# Mutating a minibinder against a bacterial PTS transporter subunit IIB

The binder covers a helix and nearby loops on subunit IIB of a bacterial PTS mannose/fructose/sorbose transporter. On this surface, phenylalanine, leucine and methionine side chains lie among charged and polar neighbours.

Target sequence: MPILLARIDDRLIHGQVVVGWAQSLKADHIVVINDDVVKNEMQKFLFRMATPNDIKLSVLSVVETADKINKREFDDDCTILLARTPADFYRLISAGGKLGEINIGGMHFAESKVQLFDAIFVDAEDVAMLEKLAEMGVLLEVRMVPTDSKKNVIKAINEKFHKRQV

Starting binder, 78 residues: MKNLKLSKKQKELVAKFLDENPEKLKEYGIISKNDPDEFMREALAKNSREELKRYFKKYSKEMGEMLDEVLKELDENQ

Structure prediction before any mutation:
């Protein structure tokens, strides 16, 4: 079941970042998990244009992705899963799509969000979903690019929002 | 053959599309370099004809008709 990476990136496919991950991991399949993008032909077209020809692109709903994971439909591919938010992966796992580790690569600024790392901004919902994923036993690590050191997002959340712990 | 060359009218339609979406094209890292011929060449290489027809027709009537012309010309100029 070679899902090589499950990544939160709120821009999904952008610039060279996802291509760099695909090259580093030798991925041949990128799956964009988003219930809105599946219905958006312009967005799908632009994502295909941004993806190298030798990498397969699929755009799937959360439920479709969970079903394919359960049916082992990614076993013959070297797959990267992308979703915009922690909630997307929480829904994926709640629908039966088992994952053990999630990379957090980009959660960009908005006025209502608090900064945890350079490219990681969170609101209350993001925090709740990340904490629920951790409670489910999912390992959560922050890296923008493959060569970065892994950082602990749950520790950062605790320090920023739950400061009474020693 | 494989040297796609758009007519002047076809180039103008593609250029208008590129001008209407400049920030998204840059953000996604699309490397067509604002060249209508190169953009269409990459679009045809990266997508099925069925996918392109769906997208272009939904974007505008003119873009859908332009794609139909391009595909017909490619098939006739083999």
């Amino acid at each position: 079941m070679p899902i090589l990476l499950a990544r939160i990136d709120d821009r999904l496919i952008h610039g060279q970042v996802v291509v760099g991950w695909a090259q580093s991991l030798k991925a041949d399949h990128i799956v964009v998990i988003n219930d809105d993008v599946v219905k958006n032909e312009m967005q799908k077209f632009l994502f295909r244009m941004a993806t190298p020809n030798d990498i397969k692109l699929s755009v799937l709903s959360v439920v479709e992705t969970a079903d394919k994971i359960n049916k082992r439909e990614f076993d013959d591919d070297c797959t990267i899963l992308l979703a915009r938010t922690p909630a997307d992966f929480y829904r994926l796992i709640s629908a039966g799509g088992k994952l053990g580790e999630i990379n957090i690569g980009g959660m960009h600024f908005a006025e209502s969000k608090v900064q945890l790392f350079d490219a990681i901004f969170v609101d209350a919902e993001d925090v709740a979903m990340l904490e629920k994923l951790a409670e489910m036993g999912v390992l959560l690590e922050v890296r923008m690019v493959p060569t970065d050191s892994k950082k602990n997002v749950i520790k950062a959340i605790n320090e920023k929002f739950h400061k009474r712990q020693v | 053959m494989k040297n796609l060359k758009l007519s002047k009218k076809q180039k103008e339609l593609v250029a208008k599309f590129l001008d209407e979406n400049p920030e998204k094209l840059k953000e996604y890292g699309i490397i067509s370099k604002n060249d209508p011929d190169e953009f269409m060449r990459e679009a045809l290489a990266k997508n099925s004809r069925e996918e392109l027809k769906r997208y272009f027709k939904k974007y505008s009537k003119e873009m859908g008709e332009m794609l139909d012309e391009v595909l017909k010309e490619l098939d006739e100029n083999q």

All structures and outcomes here are computed, so each verdict comes from a modelled interface and not from an experiment.

At the start, binder helix 1 and the following loop reach target R11, G15, Q43, L46, F47, M49 and A50. Helix 2 lies mainly over target F45 and M49, and helix 3 meets E41 and F45. Each design is compared with the working design, the best one so far.

## Design 1: I30H

What happens when histidine replaces the binder's loop residue I30?

Prediction: The design is expected to bind more weakly. I30 rests against target L46, M49 and A50, and the variant cannot be placed reliably. A polar ring probably suits this nonpolar patch poorly. I30 stays.

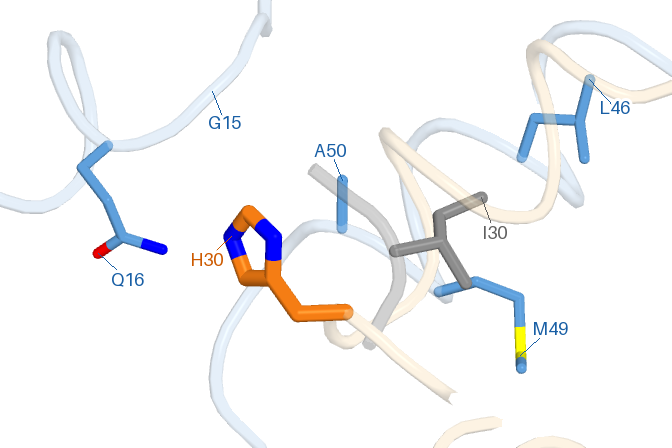
I30H overlaid on the earlier pose, with the old side chain gray, the new one orange, and target G15, Q16, L46, M49 and A50 blue. Dashes in these pictures mark polar contacts in a single prediction; the text follows the consensus of the predictions, so the two can differ.

## Design 2: Y55A

What if binder Y55, in helix 3, shrinks to alanine?

Prediction: Computed affinity rises. Tyrosine contacts target E41 and F45; alanine keeps both and adds M42. Elsewhere, binder E42 meets target M49 and binder E51 forms a salt bridge with target R48, while binder I30 loses target L46. Removing the ring may let the binder settle closer. Y55A becomes the working design.

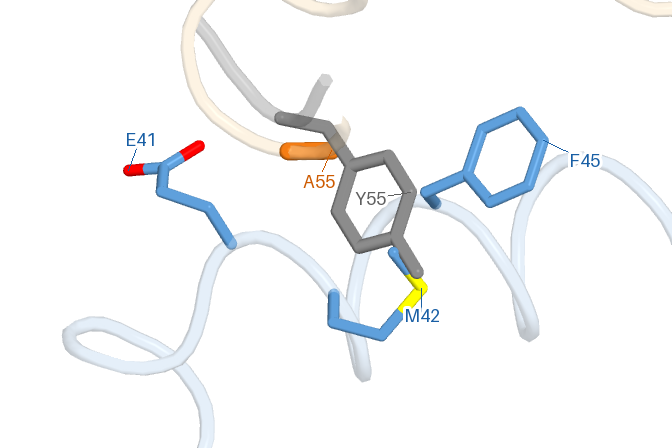
Y55A beside target E41, M42 and F45.

## Design 3: K58S

How does serine fare in place of binder K58, in helix 3?

Prediction: Modelled affinity falls sharply. K58 has no lasting target contact in the working design, yet with serine the binder's placement becomes uncertain. The contacts do not explain this, and the mutation is set aside.

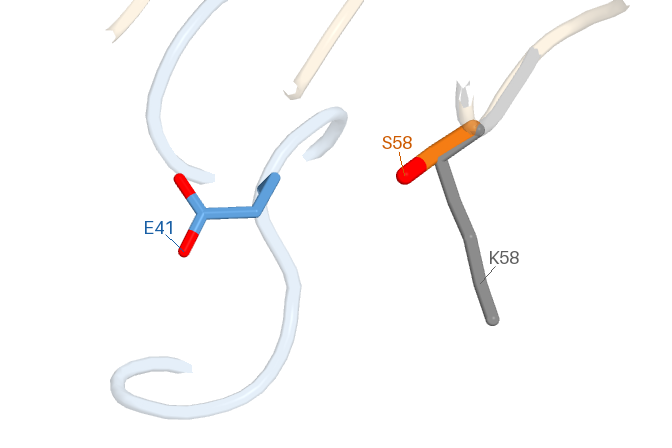
K58S overlaid on the earlier pose, near target E41.

## Design 4: A55Q

What does glutamine do at binder position 55?

Prediction: This design is predicted to bind far more weakly. Alanine fits against target E41, M42 and F45, whereas glutamine yields no dependable arrangement. Its longer, polar side chain may be hard to accommodate there. A55 stays.

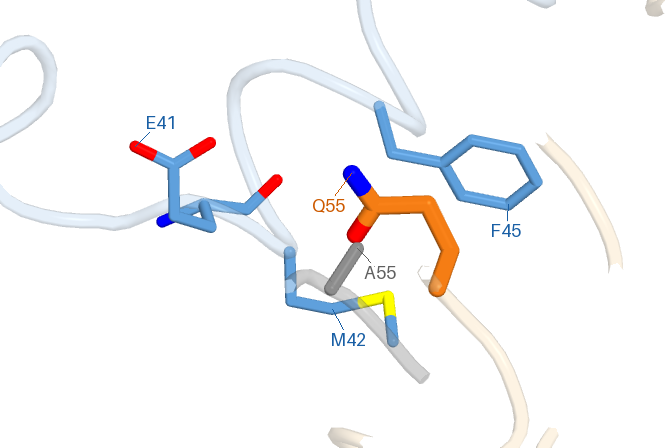
A55Q with target E41, M42 and F45.

## Design 5: E12K

Does reversing the charge of binder E12, in helix 1, matter?

Prediction: Expected affinity is about the same. Neither residue holds a target contact, which may explain the tolerance. Binder Y28 gains a contact with target A50, while binder E27 loses its backbone hydrogen bond to target G15. The mutation is not kept.

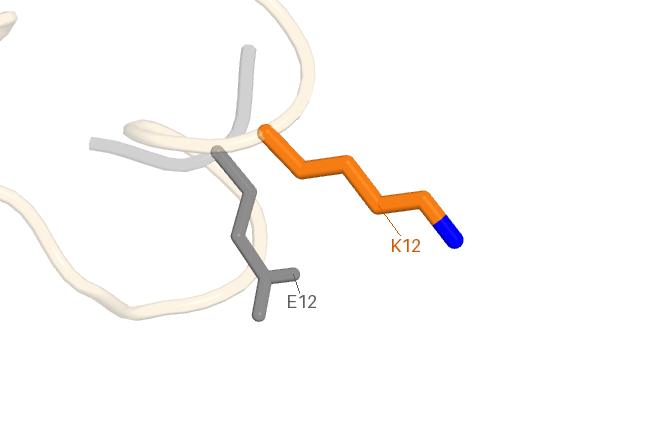
E12K, with no target residue close enough to draw.

## Design 6: A55R

How does arginine compare with binder A55?

Prediction: There is a large fall in predicted affinity. Alanine's contacts with target E41, M42 and F45 give way to an uncertain placement. Arginine could in principle pair with E41, but alanine outranks tyrosine, glutamine and arginine alike, suggesting that size matters most here. A55 is retained.

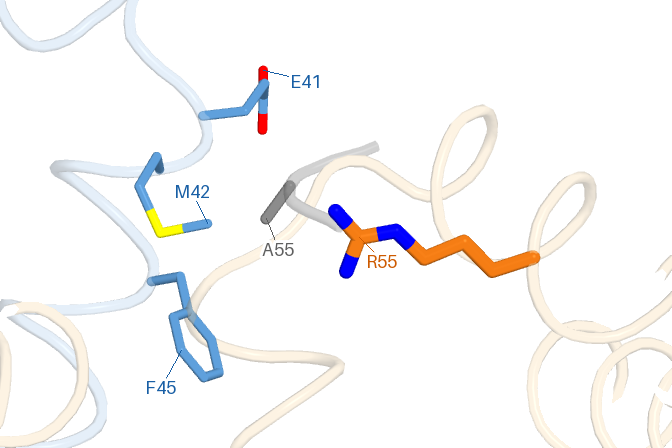
A55R overlaid on the earlier pose, beside target E41, M42 and F45.

## Design 7: P22A

What follows when binder P22, in helix 1, becomes alanine?

Prediction: The binder is expected to bind more tightly. Neither residue makes a steady target contact, so contacts do not explain the gain. Alanine restores the backbone NH that proline lacks and may alter the helix's shape or stability. The working design is now P22A+Y55A.

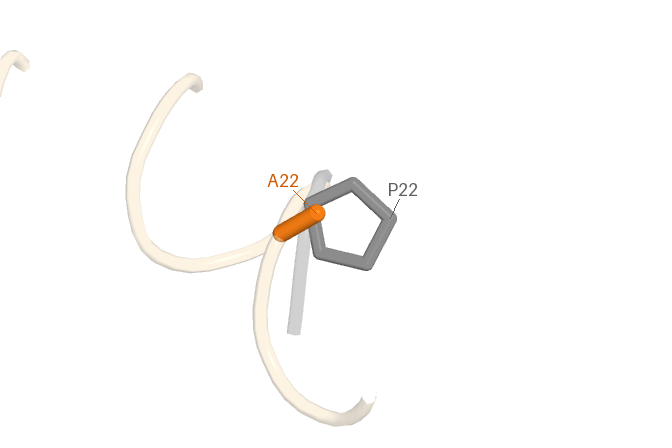
P22A, with no target residue near enough to show.

## Design 8: F17I

What if isoleucine replaces binder F17, in helix 1?

Prediction: Computed affinity falls. Phenylalanine lies against target M42 and F45, while isoleucine only grazes M42. The shorter, branched side chain probably lacks the reach. F17 stays.

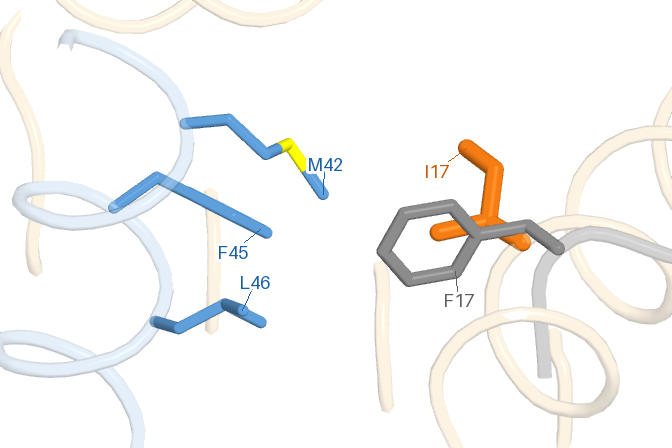
F17I near target M42, F45 and L46.

## Design 9: G29N

What is the effect of asparagine at the binder's loop residue G29?

Prediction: Much weaker binding is predicted. Glycine just brushes target G15; asparagine holds no contact, and the binder sits differently on the target. Glycine permits unusual backbone angles, which this loop may need. G29 is kept.

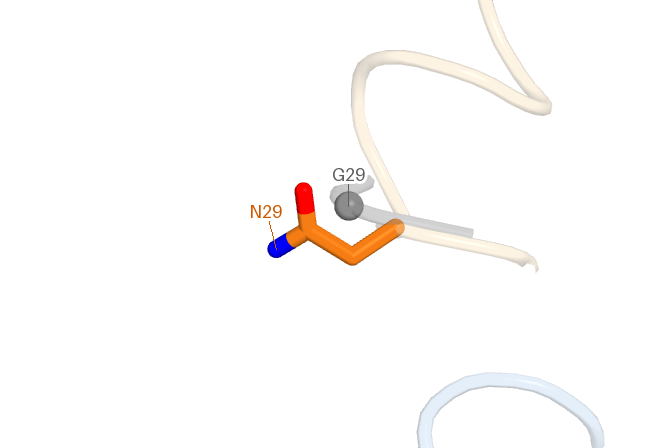
G29N with the old binder overlaid on the new pose and no target residue close enough to draw.

## Design 10: E42T

How does threonine fare at binder E42, in helix 2?

Prediction: Modelled affinity holds roughly steady. Both side chains contact target M49, whose uncharged side chain presumably has little use for glutamate's charge. The working design is unchanged.

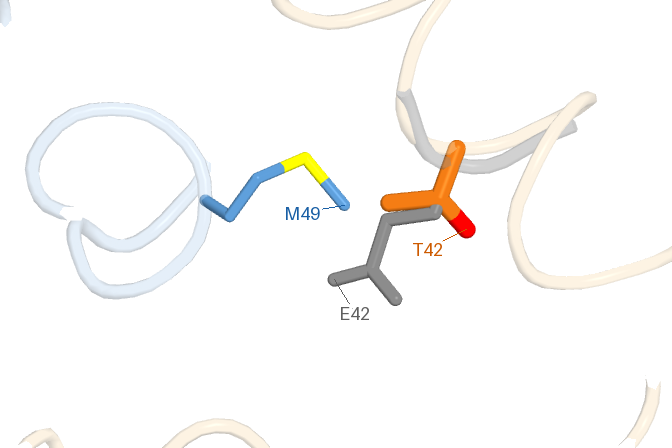
E42T beside target M49.

## Design 11: F39M

What happens when binder F39, in helix 2, becomes methionine?

Prediction: The design is expected to bind about as tightly. Phenylalanine touches target F45 and M49, and methionine keeps only F45. A flexible nonpolar chain seems adequate here, but without a gain F39 remains.

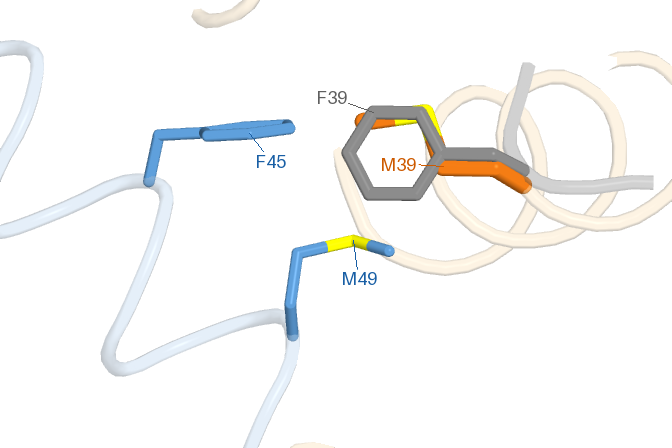
F39M with target F45 and M49.

## Design 12: E27D

What if binder E27, in helix 1, shortens to aspartate?

Prediction: Expected affinity falls. Aspartate keeps the backbone hydrogen bond to target G15 and adds a salt bridge with target R11, so the contacts do not account for the loss. Aspartate's lower helix propensity is one possible cause. E27 stays.

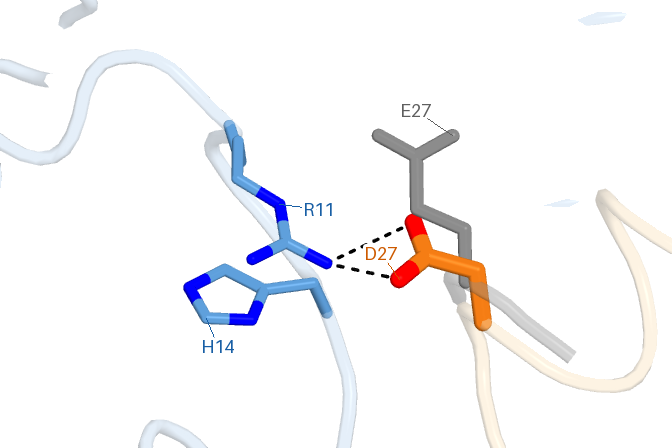
E27D near target R11 and H14.

## Design 13: R54A

How does alanine compare with binder R54, in helix 3?

Prediction: Computed affinity falls steeply. Arginine lies along target E41 and forms a salt bridge with it. With alanine the binder is repositioned, and residue 54 meets target H14 instead. The charge pair probably helps hold helix 3 in place, and R54 is retained.

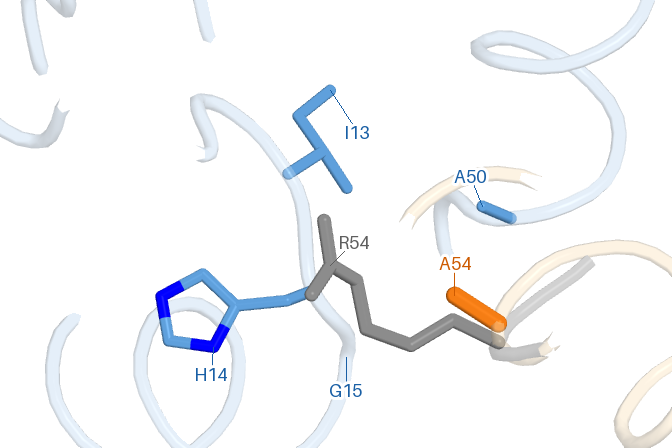
R54A with the old binder overlaid on the new pose, near target I13, H14, G15 and A50.

## Design 14: E51Y

What does tyrosine do in place of binder E51, in helix 3?

Prediction: The variant is predicted to bind more weakly. Glutamate forms a salt bridge with target R48. Tyrosine contacts target K44, F45 and R48 and hydrogen-bonds to the backbone of E41 and F45, while binder A55 loses target M42. These additions apparently do not repay the lost charge pair and altered packing. E51 stays.

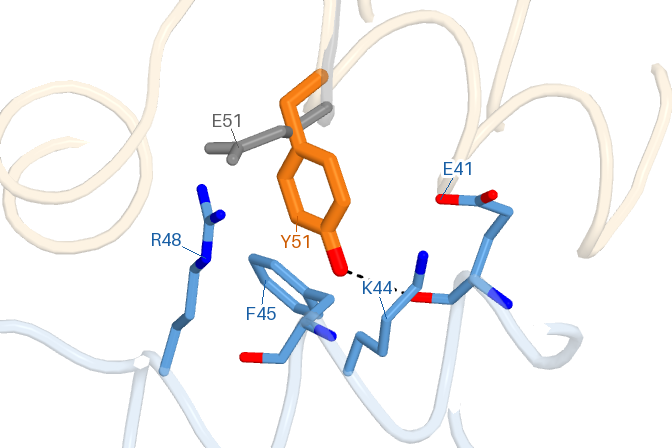
E51Y among target E41, K44, F45 and R48.

## Design 15: F17M

What if binder F17 becomes methionine?

Prediction: Modelled affinity hardly moves. Methionine keeps target M42 but not F45, and binder A55 loses its M42 contact. Compared with isoleucine, the longer chain maintains fuller contact with M42, which may be why it is tolerated. The mutation is not carried forward.

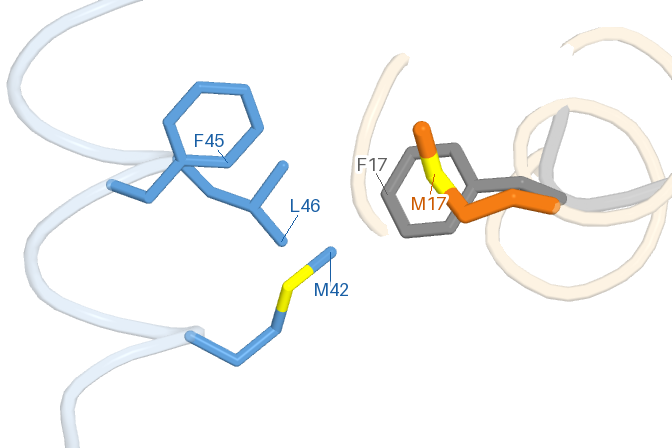
F17M near target M42, F45 and L46.

## Design 16: A43M

What follows when methionine replaces binder A43, in helix 2?

Prediction: The design is expected to bind far more weakly. Alanine nestles against target F45 and M49, and methionine leaves the binder without a trustworthy placement. There is probably too little room for a longer side chain, even a nonpolar one. A43 stays.

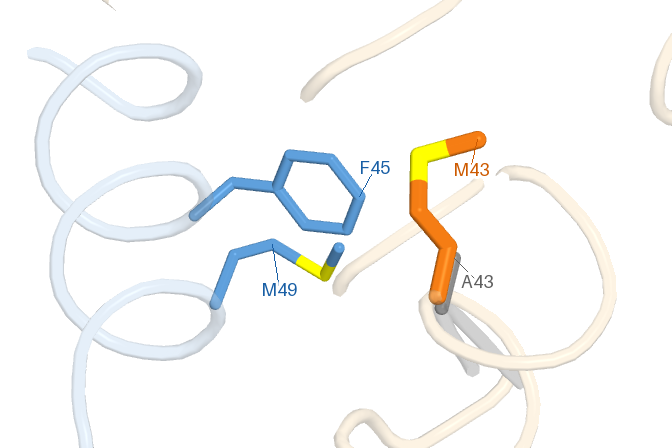
A43M beside target F45 and M49.

## Design 17: K58S

How does serine at binder position 58 fare on P22A+Y55A?

Prediction: Computed affinity rises. Lysine holds no steady contact, whereas serine lightly touches target E41 and M42; binder F17 also loses target F45. The same mutation gives a large predicted loss in design 3, which differs only in lacking P22A. Its effect thus seems to depend on context, though these faint contacts do not explain the reversal. K58S joins the working design.

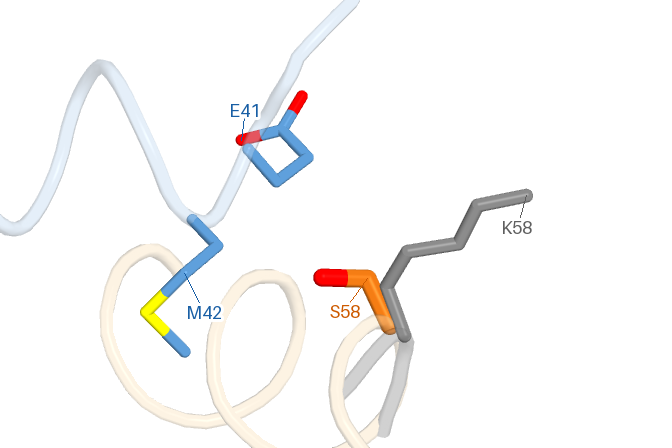
K58S near target E41 and M42.

## Design 18: A15G

Does glycine at binder A15, in helix 1, make a difference?

Prediction: Expected affinity is essentially unchanged. Neither residue engages the target steadily, and glycine's tendency to loosen helices carries no evident cost here. A15 remains.

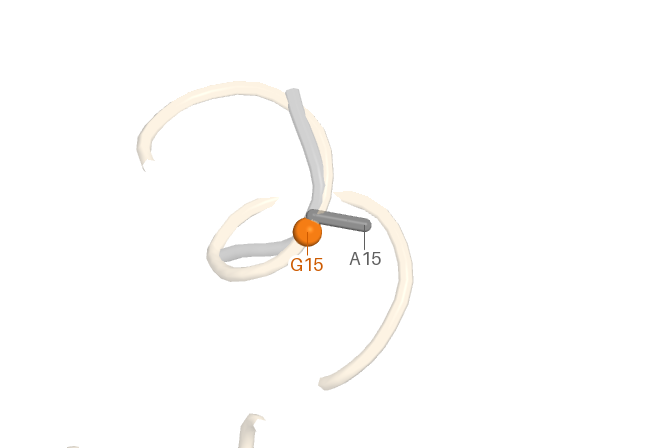
A15G, with no target residue within drawing range.

## The resulting binder: P22A+Y55A+K58S

The best design overall is P22A+Y55A+K58S. It is predicted to bind far more tightly than the start, with a confidently modelled interface.

Final sequence: MKNLKLSKKQKELVAKFLDENAEKLKEYGIISKNDPDEFMREALAKNSREELKRAFKSYSKEMGEMLDEVLKELDENQ

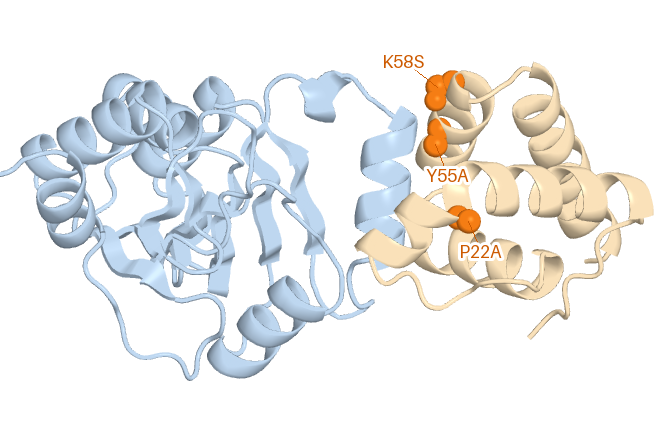
The whole final complex, with the target pale blue, the binder pale orange and the side chains of P22A+Y55A+K58S as orange spheres.

## What this target wants from a binder

The predictions favor nonpolar cover for target M42, F45, L46 and M49. Binder F39, A43, L52, A55 and F56 surround F45, while Y28 and I30 cover L46, I30 also meets M49, and F17 and Y59 reach M42. Methionine is tolerated at binder positions 17 and 39, whereas 43 and 55 favor alanine over every larger residue tried.

Polar contacts border this core. Binder R54 pairs with target E41, and binder Y28 hydrogen-bonds to target Q43. Binder E27 and K46 bond to the target backbone, the former at G15 and the latter at M49 and T51. The predictions also favor glutamate at binder positions 27 and 51, glycine at 29 and alanine at 22, with serine at 58 favored only alongside A22.

They argue against bulk at binder positions 43 and 55, histidine at 30, isoleucine at 17, asparagine at 29 and removal of R54's side chain. Extra contacts alone are a poor guide, since E27D and E51Y both add some while predicted affinity falls.